# Side-chain swaps in a nanobody against a Halomonas DUF2384 protein

Our target is a DUF2384 domain-containing protein from Halomonas: MYRRIDQLHGHDPGEDVILPLVEAWAGSTKEAQRWYKETPIPALGDLTAQQLVARGRVAEVLSYIEHIEHDGYA

Our starting nanobody, numbered sequentially like the target: QVQLVESGGGLVQAGGSLRLSCAASGYTSSIQVMGWFRQAPGKEREGVAAMSIKGGSALYADSVKGRFTISRDKGKNTVYLQMDSLKPEDTATYYCAAGVRGESGRSPMHWGQGTQVTVSS

Structure prediction before any mutation:
Amino acid sequence: MYRRIDQLHGHDPGEDVILPLVEAWAGSTKEAQRWYKETPIPALGDLTAQQLVARGRVAEVLSYIEHIEHDGYA
Amino acid sequence: QVQLVESGGGLVQAGGSLRLSCAASGYTSSIQVMGWFRQAPGKEREGVAAMSIKGGSALYADSVKGRFTISRDKGKNTVYLQMDSLKPEDTATYYCAAGVRGESGRSPMHWGQGTQVTVSS
């Protein structure tokens, strides 16, 4: 995969919505960002939350967050 | 501490529209995200739409994108879900949810009691 895509620094509208929902669970904003960008979610095909949002699979991310925060552990 | 009350549900024919409202009260300054989930009988609850309160960014489930719009009333802690082009598959109990900032390690999600939306074919 080559990278000719102009990446805008730091802005991802998905972060604005997703990070606040997981910050308490993750322990900090920095840990929430790491989870969002870098942590694969096994139940969702080992994609990160950021990858899922980019692929239009937002409902799955929101439902996953509700599940891990309401009913316990994944 | 945070209380959420949904309204606007009802019975509507396919192709019709409804507007759901969610009014937040209590310690509302802690709310960072508000959104909508839905649950049909026999199914798991699923996310529908969510909005960052501070920045106004919105995300939508693919199944409702282009048909549903989340919005907020500036100056009030009320969010809306405008639902257009409704389908029988949209039939569900719709729950308002609020994400609040916390340090406790407990879930930051607060939930309303739900409002029924029924779309007849």
């Amino acid at each position: 995969m080559y990278r000719r895509i102009d990446q805008l620094h730091g802005h991802d509208p998905g972060e604005d919505v997703i990070l606040p929902l997981v910050e308490a669970w993750a322990g900090s904003t920095k840990e929430a960002q790491r989870w969002y960008k870098e942590t694969p979610i096994p139940a969702l095909g080992d994609l990160t939350a950021q990858q899922l949002v980019a692929r239009g699979r937002v409902a799955e991310v929101l439902s996953y967050i509700e599940h891990i925060e309401h009913d316990g552990y994944a | 501490q945070v209380q959420l009350v949904e309204s606007g549900g009802g019975l509507v024919q396919a192709g019709g529209s409804l507007r759901l409202s969610c009014a937040a009260s209590g310690y509302t300054s802690s709310i960072q995200v508000m959104g909508w989930f839905r649950q049909a009988p026999g199914k798991e609850r699923e996310g529908v739409a969510a909005m960052s309160i501070k920045g106004g960014s919105a995300l939508y489930a693919d199944s409702v994108k282009g048909r549903f719009t989340i919005s907020r009333d500036k100056g009030k802690n009320t969010v809306y879900l405008q639902m257009d082009s409704l389908k029988p598959e949209d039939t569900a109990t719709y729950y308002c949810a609020a994400g609040v900032r916390g340090e406790s390690g407990r879930s930051p999600m607060h939930w309303g009691q739900g409002t029924q939306v029924t779309v007849s074919s």

Every structure and every change in binding here is a computed prediction, not a measurement.

## S57R and L59T

With S57R and L59T, the binder is expected to bind less tightly than the starting design, our reference. In the binder's CDR2, S57 hydrogen-bonds to target D16, while L59 rests against target G14, V17, I18 and V58. The candidate has no reliable pose, but threonine may be too short and polar for that greasy patch.

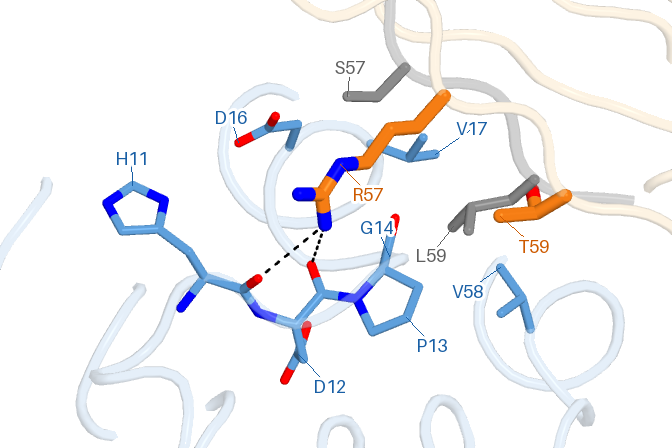
S57R and L59T near target D16, V17 and V58, with old side chains gray, new ones orange and target residues blue. These views use one predicted model apiece and draw its polar contacts as dashes; only those that persist from model to model count as bonds in the text.

## S57I, L59F and S107L

What S57I, L59F and S107L do, basically, is cut predicted binding sharply. Isoleucine cannot make serine's hydrogen bond to target D16, phenylalanine is bulkier than leucine, and CDR3 position 107 puts a greasy group where serine met target E69. Without a trustworthy pose, these remain possible causes.

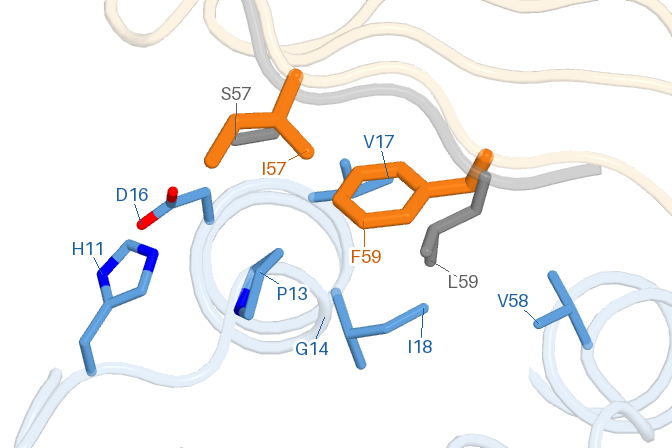
L59F and S57I laid onto the reference pose, near target D16, V17 and I18.

## L59D and M109F

When you put L59D and M109F into the binder, predicted affinity for the target falls, and the model finds no convincing placement. M109, in CDR3, only grazes target L21 and E69. I suspect aspartate more, since burying a charge against hydrophobic residues is costly.

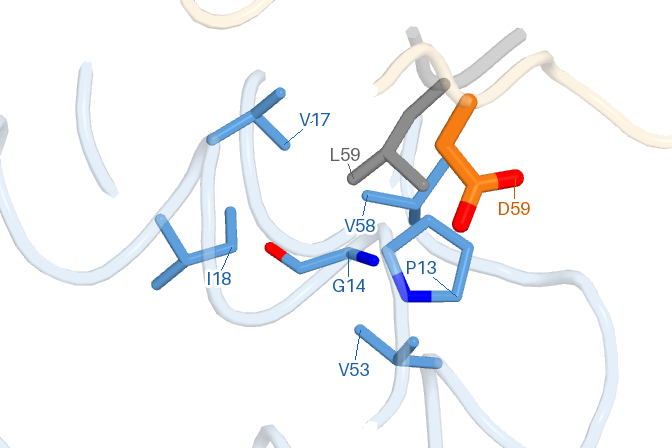
L59D beside target V17, I18 and V58.

## L59F and R106L

Pairing L59F with R106L probably impairs binding severely. R106, in CDR3, merely brushes target A24, so there is little contact to lose there. The pose is again uncertain, but both candidates carrying F59 fare badly, hinting that a flat ring fits poorly where branched leucine sits.

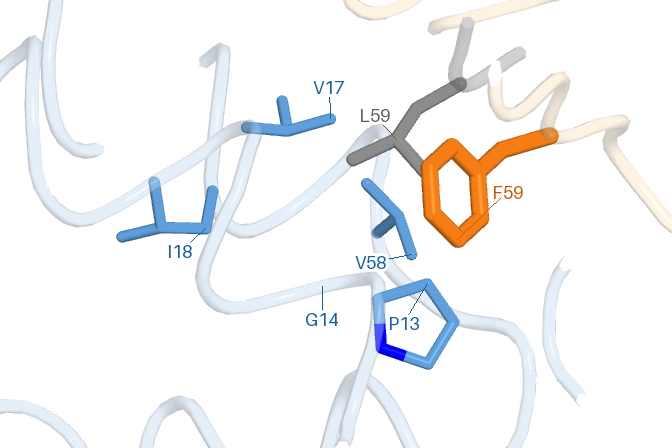
L59F beside target G14, V17, I18 and V58.

## L59G, G99N and R101K

The combination of L59G, G99N and R101K is predicted to be highly unfavorable for binding. Glycine removes the side chain covering the target's hydrophobic patch. In CDR3, asparagine adds bulk near target L21, and lysine keeps the charge but changes the group that forms a salt bridge with target E23. No dependable pose helps us separate these effects.

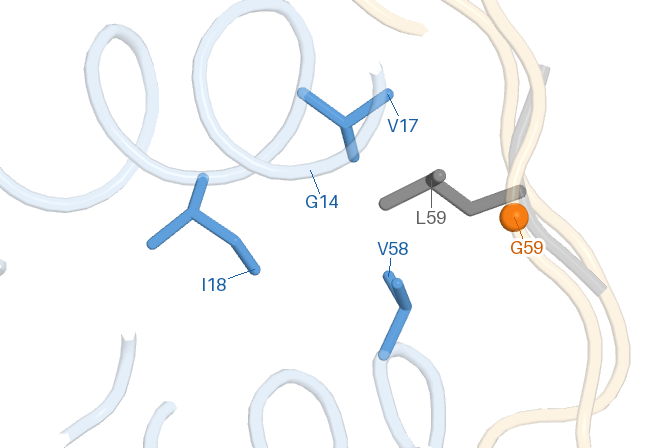
L59G near target G14, V17, I18 and V58.

## V33R and S107A

With V33R and S107A, the binder is expected to bind far less tightly. V33, in CDR1, nestles against target V17, P20 and L21, an awkward place for a long, charged arginine. Alanine also removes a hydroxyl near target E69, and the resulting complex is too uncertain to interpret.

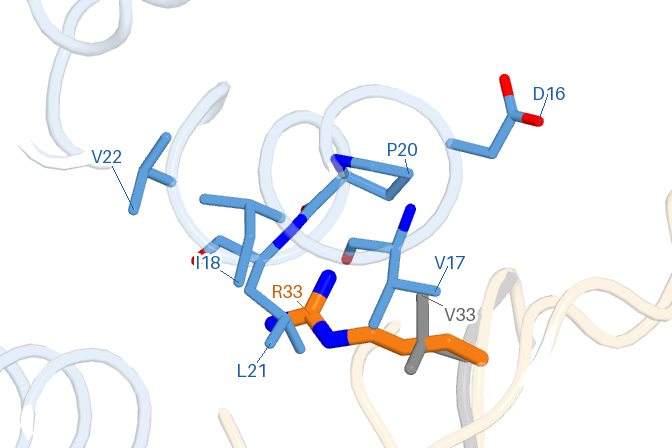
V33R laid onto the reference pose, near target V17, P20 and L21.

## S52R and S57N

What S52R and S57N do, basically, is reduce predicted binding. Both CDR2 serines lie against target D16 in the reference. Now R52 hydrogen-bonds to the D16 backbone, while N57 keeps a hydrogen bond to D16 and reaches target P13. These reasonable-looking contacts don't explain the loss.

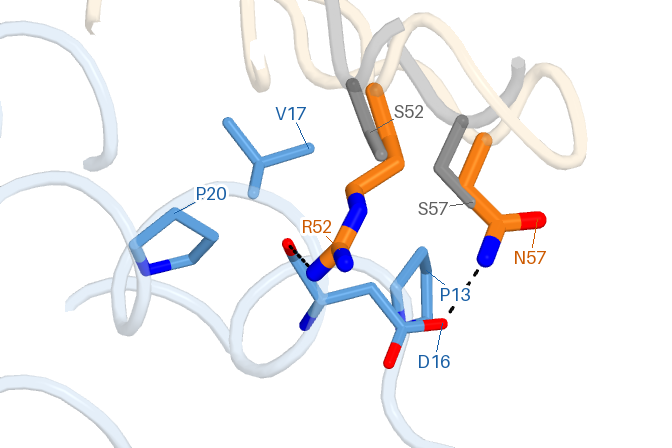
S57N and S52R near target P13, D16 and V17.

## S52G and L59Q

When you put S52G and L59Q into the binder, modelled affinity drops steeply, with no credible pose. Glycine gives up the side chain touching target D16. Glutamine is roughly leucine's size, but its polar amide is plausibly a poor partner for target V17, I18 and V58.

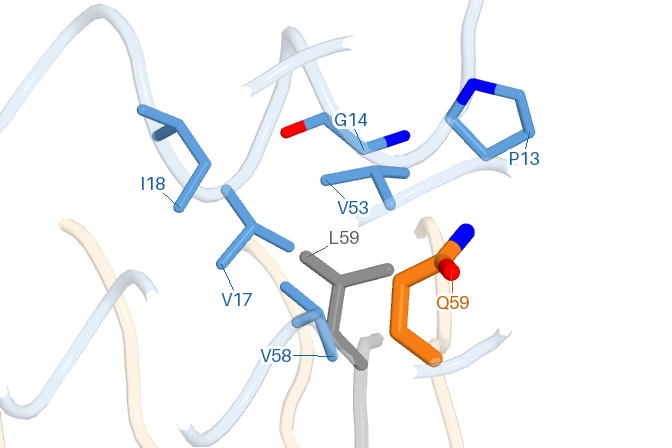
L59Q beside target V17, I18 and V58.

## R106I and M109R

Together, R106I and M109R probably improve binding. Where R106 hardly reached target A24, I106 settles against target L21, a natural hydrophobic partner. R109 makes no lasting contact, but methionine made little.

Notice the neighbors, too: binder S104 now hydrogen-bonds to the backbone of target W25, and binder G105 pairs backbone to backbone with target L21. CDR3 seems to seat better, though neither swap can take sole credit. This candidate becomes the reference.

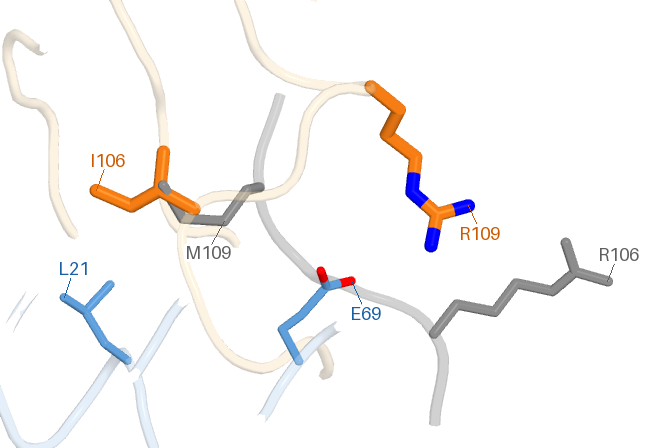
R106I and M109R near target L21 and E69, with the old binder laid onto the new pose.

## A50V and S57L

The CDR2 pair A50V and S57L is computed to be unfavorable for binding. A50 just skims target V17 in our new reference, whereas valine presses against target V17 and L62. L57 still touches target P13 and D16 but loses serine's hydrogen bond. Perhaps the added packing cannot pay for depriving that aspartate of a polar partner.

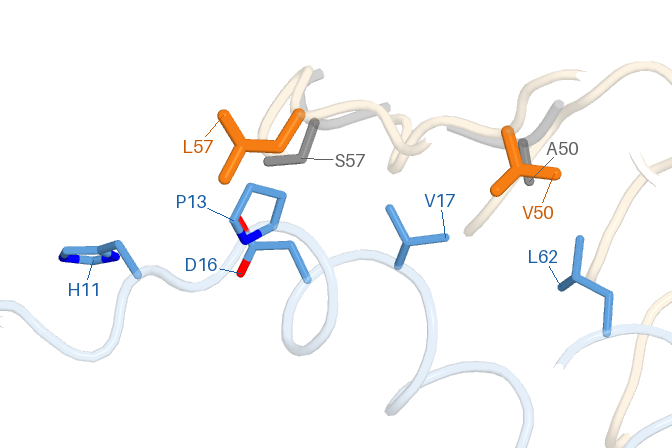
S57L and A50V near target P13, D16, V17 and L62.

## S52N, G55S and I106L

With S52N, G55S and I106L, the binder is expected to bind more tightly. N52 keeps serine's contact with target D16, hydrogen-bonds to its backbone and reaches target V17. S55 adds a hydrogen bond to D16 where glycine had no steady contact. L106 stays on target L21, while binder V33 loses touch with target V17.

Compact hydrogen-bond donors around D16 are a plausible source of the gain. All three swaps go into the reference.

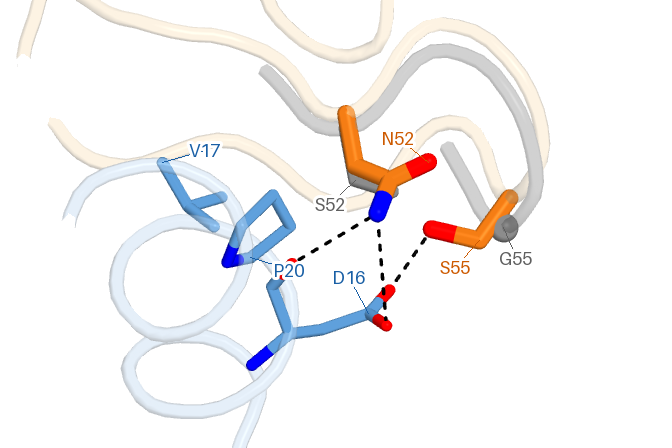
S52N and G55S near target D16, V17 and P20.

## G105F and L106H

What G105F and L106H do, basically, is weaken computed binding. F105 lies against target L21 and E66, H106 leaves L21 for target E69 and H70, and both form new hydrogen bonds. Binder V33 also regains target V17. But the backbone bond from 105 to L21 disappears, as does binder S104's bond to target W25. The new contacts apparently don't replace the old arrangement.

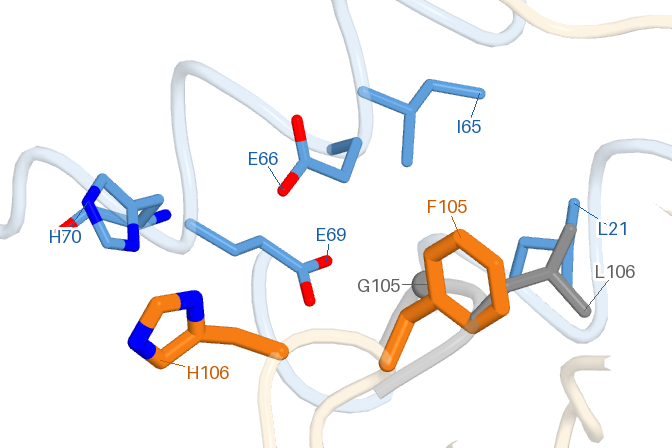
L106H and G105F near target L21, E66, E69 and H70, with the old binder laid onto the new pose.

## E103F and G105I

When you put E103F and G105I into the binder, affinity is predicted to fall. Removing E103 from CDR3 relieves a like-charge encounter with target E69, but phenylalanine scarcely reaches target A24, and I105 finds no stable partner. Although binder V33 recovers target V17, the bonds to the target's L21 and W25 backbones vanish again. Glycine's small size or flexibility may be what lets this loop sit close.

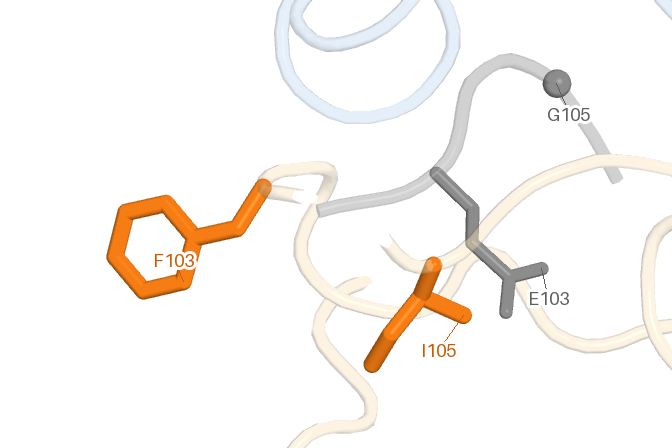
G105I and E103F, with the old binder laid onto the new pose and no target residue near enough to draw.

## V33Y and S57Q

Combining V33Y with S57Q probably impairs binding greatly. Tyrosine may crowd target P20 and L21, where valine fits, and glutamine may overshoot serine's hydrogen bond to target D16. Both ideas are inferences, as the model cannot place this candidate with confidence.

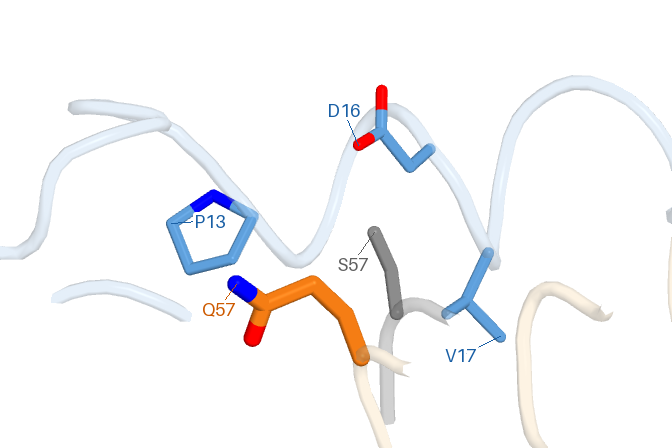
S57Q near target P13, D16 and V17.

## G99I and G105R

In the model, G99I with G105R is unfavorable for binding. I99 makes firmer contact with target L21 than glycine does, but binder L106 shifts from L21 to target W25. R105 only grazes target A24 and E69. Once more, the bonds to the L21 and W25 backbones go when G105 goes.

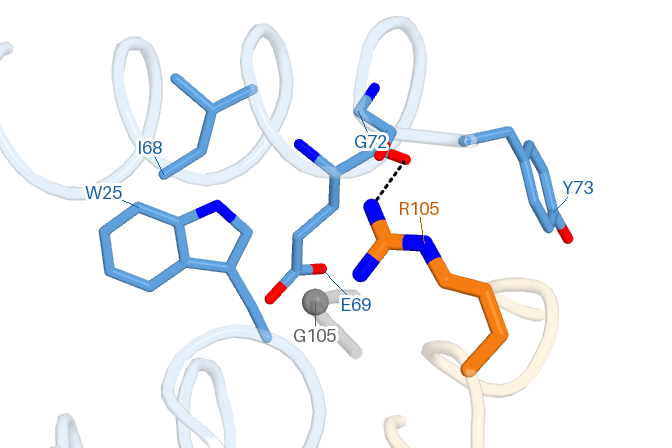
G105R near target W25, I68 and E69, with the old binder laid onto the new pose.

## Q32E, L59K and G105Y

With Q32E, L59K and G105Y, the binder is expected to bind much less tightly. E32 brings a charge to CDR1's contact with target P20. K59 brings another to the hydrophobic patch, which in this reference includes target V53, and tyrosine replaces the close-fitting glycine. Any could be responsible, and no reliable pose tells us which.

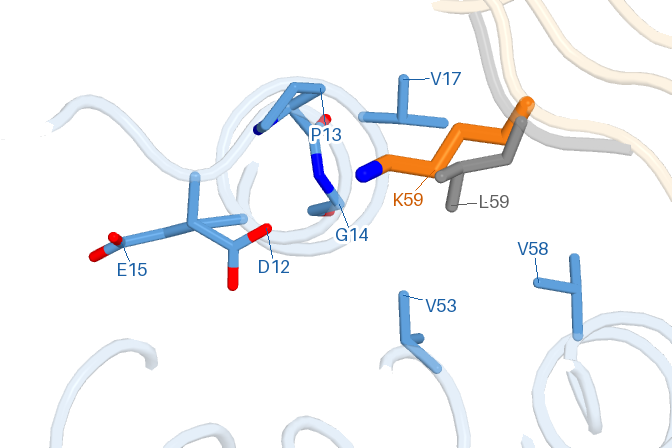
L59K laid onto the reference pose, near target V17, V53 and V58.

## S104I and S107R

What S104I and S107R do, basically, is boost predicted binding. I104 trades serine's hydrogen bond for hydrophobic packing against target W25 and I68, so that bond is evidently dispensable. S107 only brushed target E69, while the longer arginine hydrogen-bonds to the backbones of target E66 and I68. G105 keeps its bond to target L21. Either swap may contribute, and we keep both.

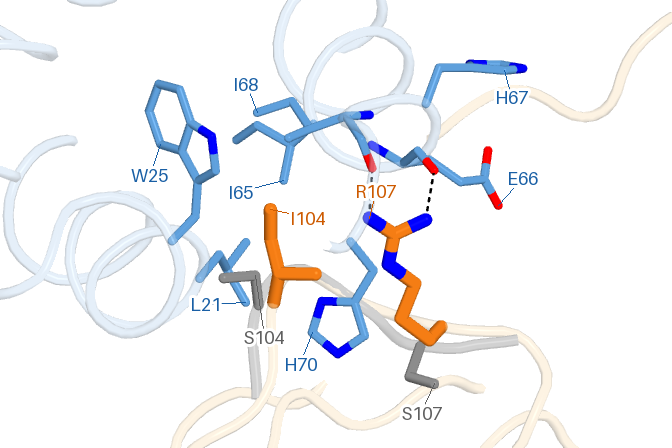
S104I and S107R near target W25, E66 and I68.

## The resulting design

That candidate is the best overall, carrying S52N, G55S, S104I, R106L, S107R and M109R. It is predicted to bind far better than the start, with moderate confidence in the interface.

Its sequence is: QVQLVESGGGLVQAGGSLRLSCAASGYTSSIQVMGWFRQAPGKEREGVAAMNIKSGSALYADSVKGRFTISRDKGKNTVYLQMDSLKPEDTATYYCAAGVRGEIGLRPRHWGQGTQVTVSS

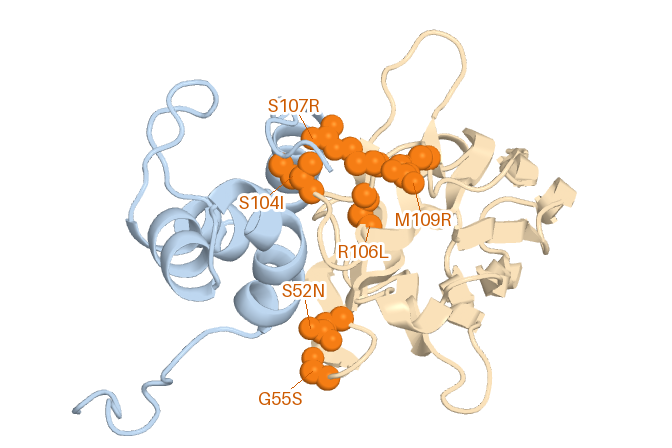
The final complex, with the target pale blue, the binder pale orange and side chains that differ from the start as orange spheres.

## What this target wants

The predictions favor hydrophobic side chains of moderate size on the target's greasy helical surface: binder L59 on target V17, I18, V53 and V58, and binder V33 on target P20 and L21. Every candidate replacing either does worse, although always alongside other swaps. The binder's framework F37, never varied, covers target L62.

Around target D16, they favor the binder's compact polar N52 and S57. S55 comes along too, though its hydrogen bond is not evident in the final model.

In CDR3, they favor aliphatic side chains at 104 and 106, against target W25, I68 and L21, with glycine between them and arginine at 107 reaching the target's backbone.

They argue against charges or aromatic rings at binder positions 33 and 59, larger side chains at 57, and replacing G105, even when doing so creates new contacts.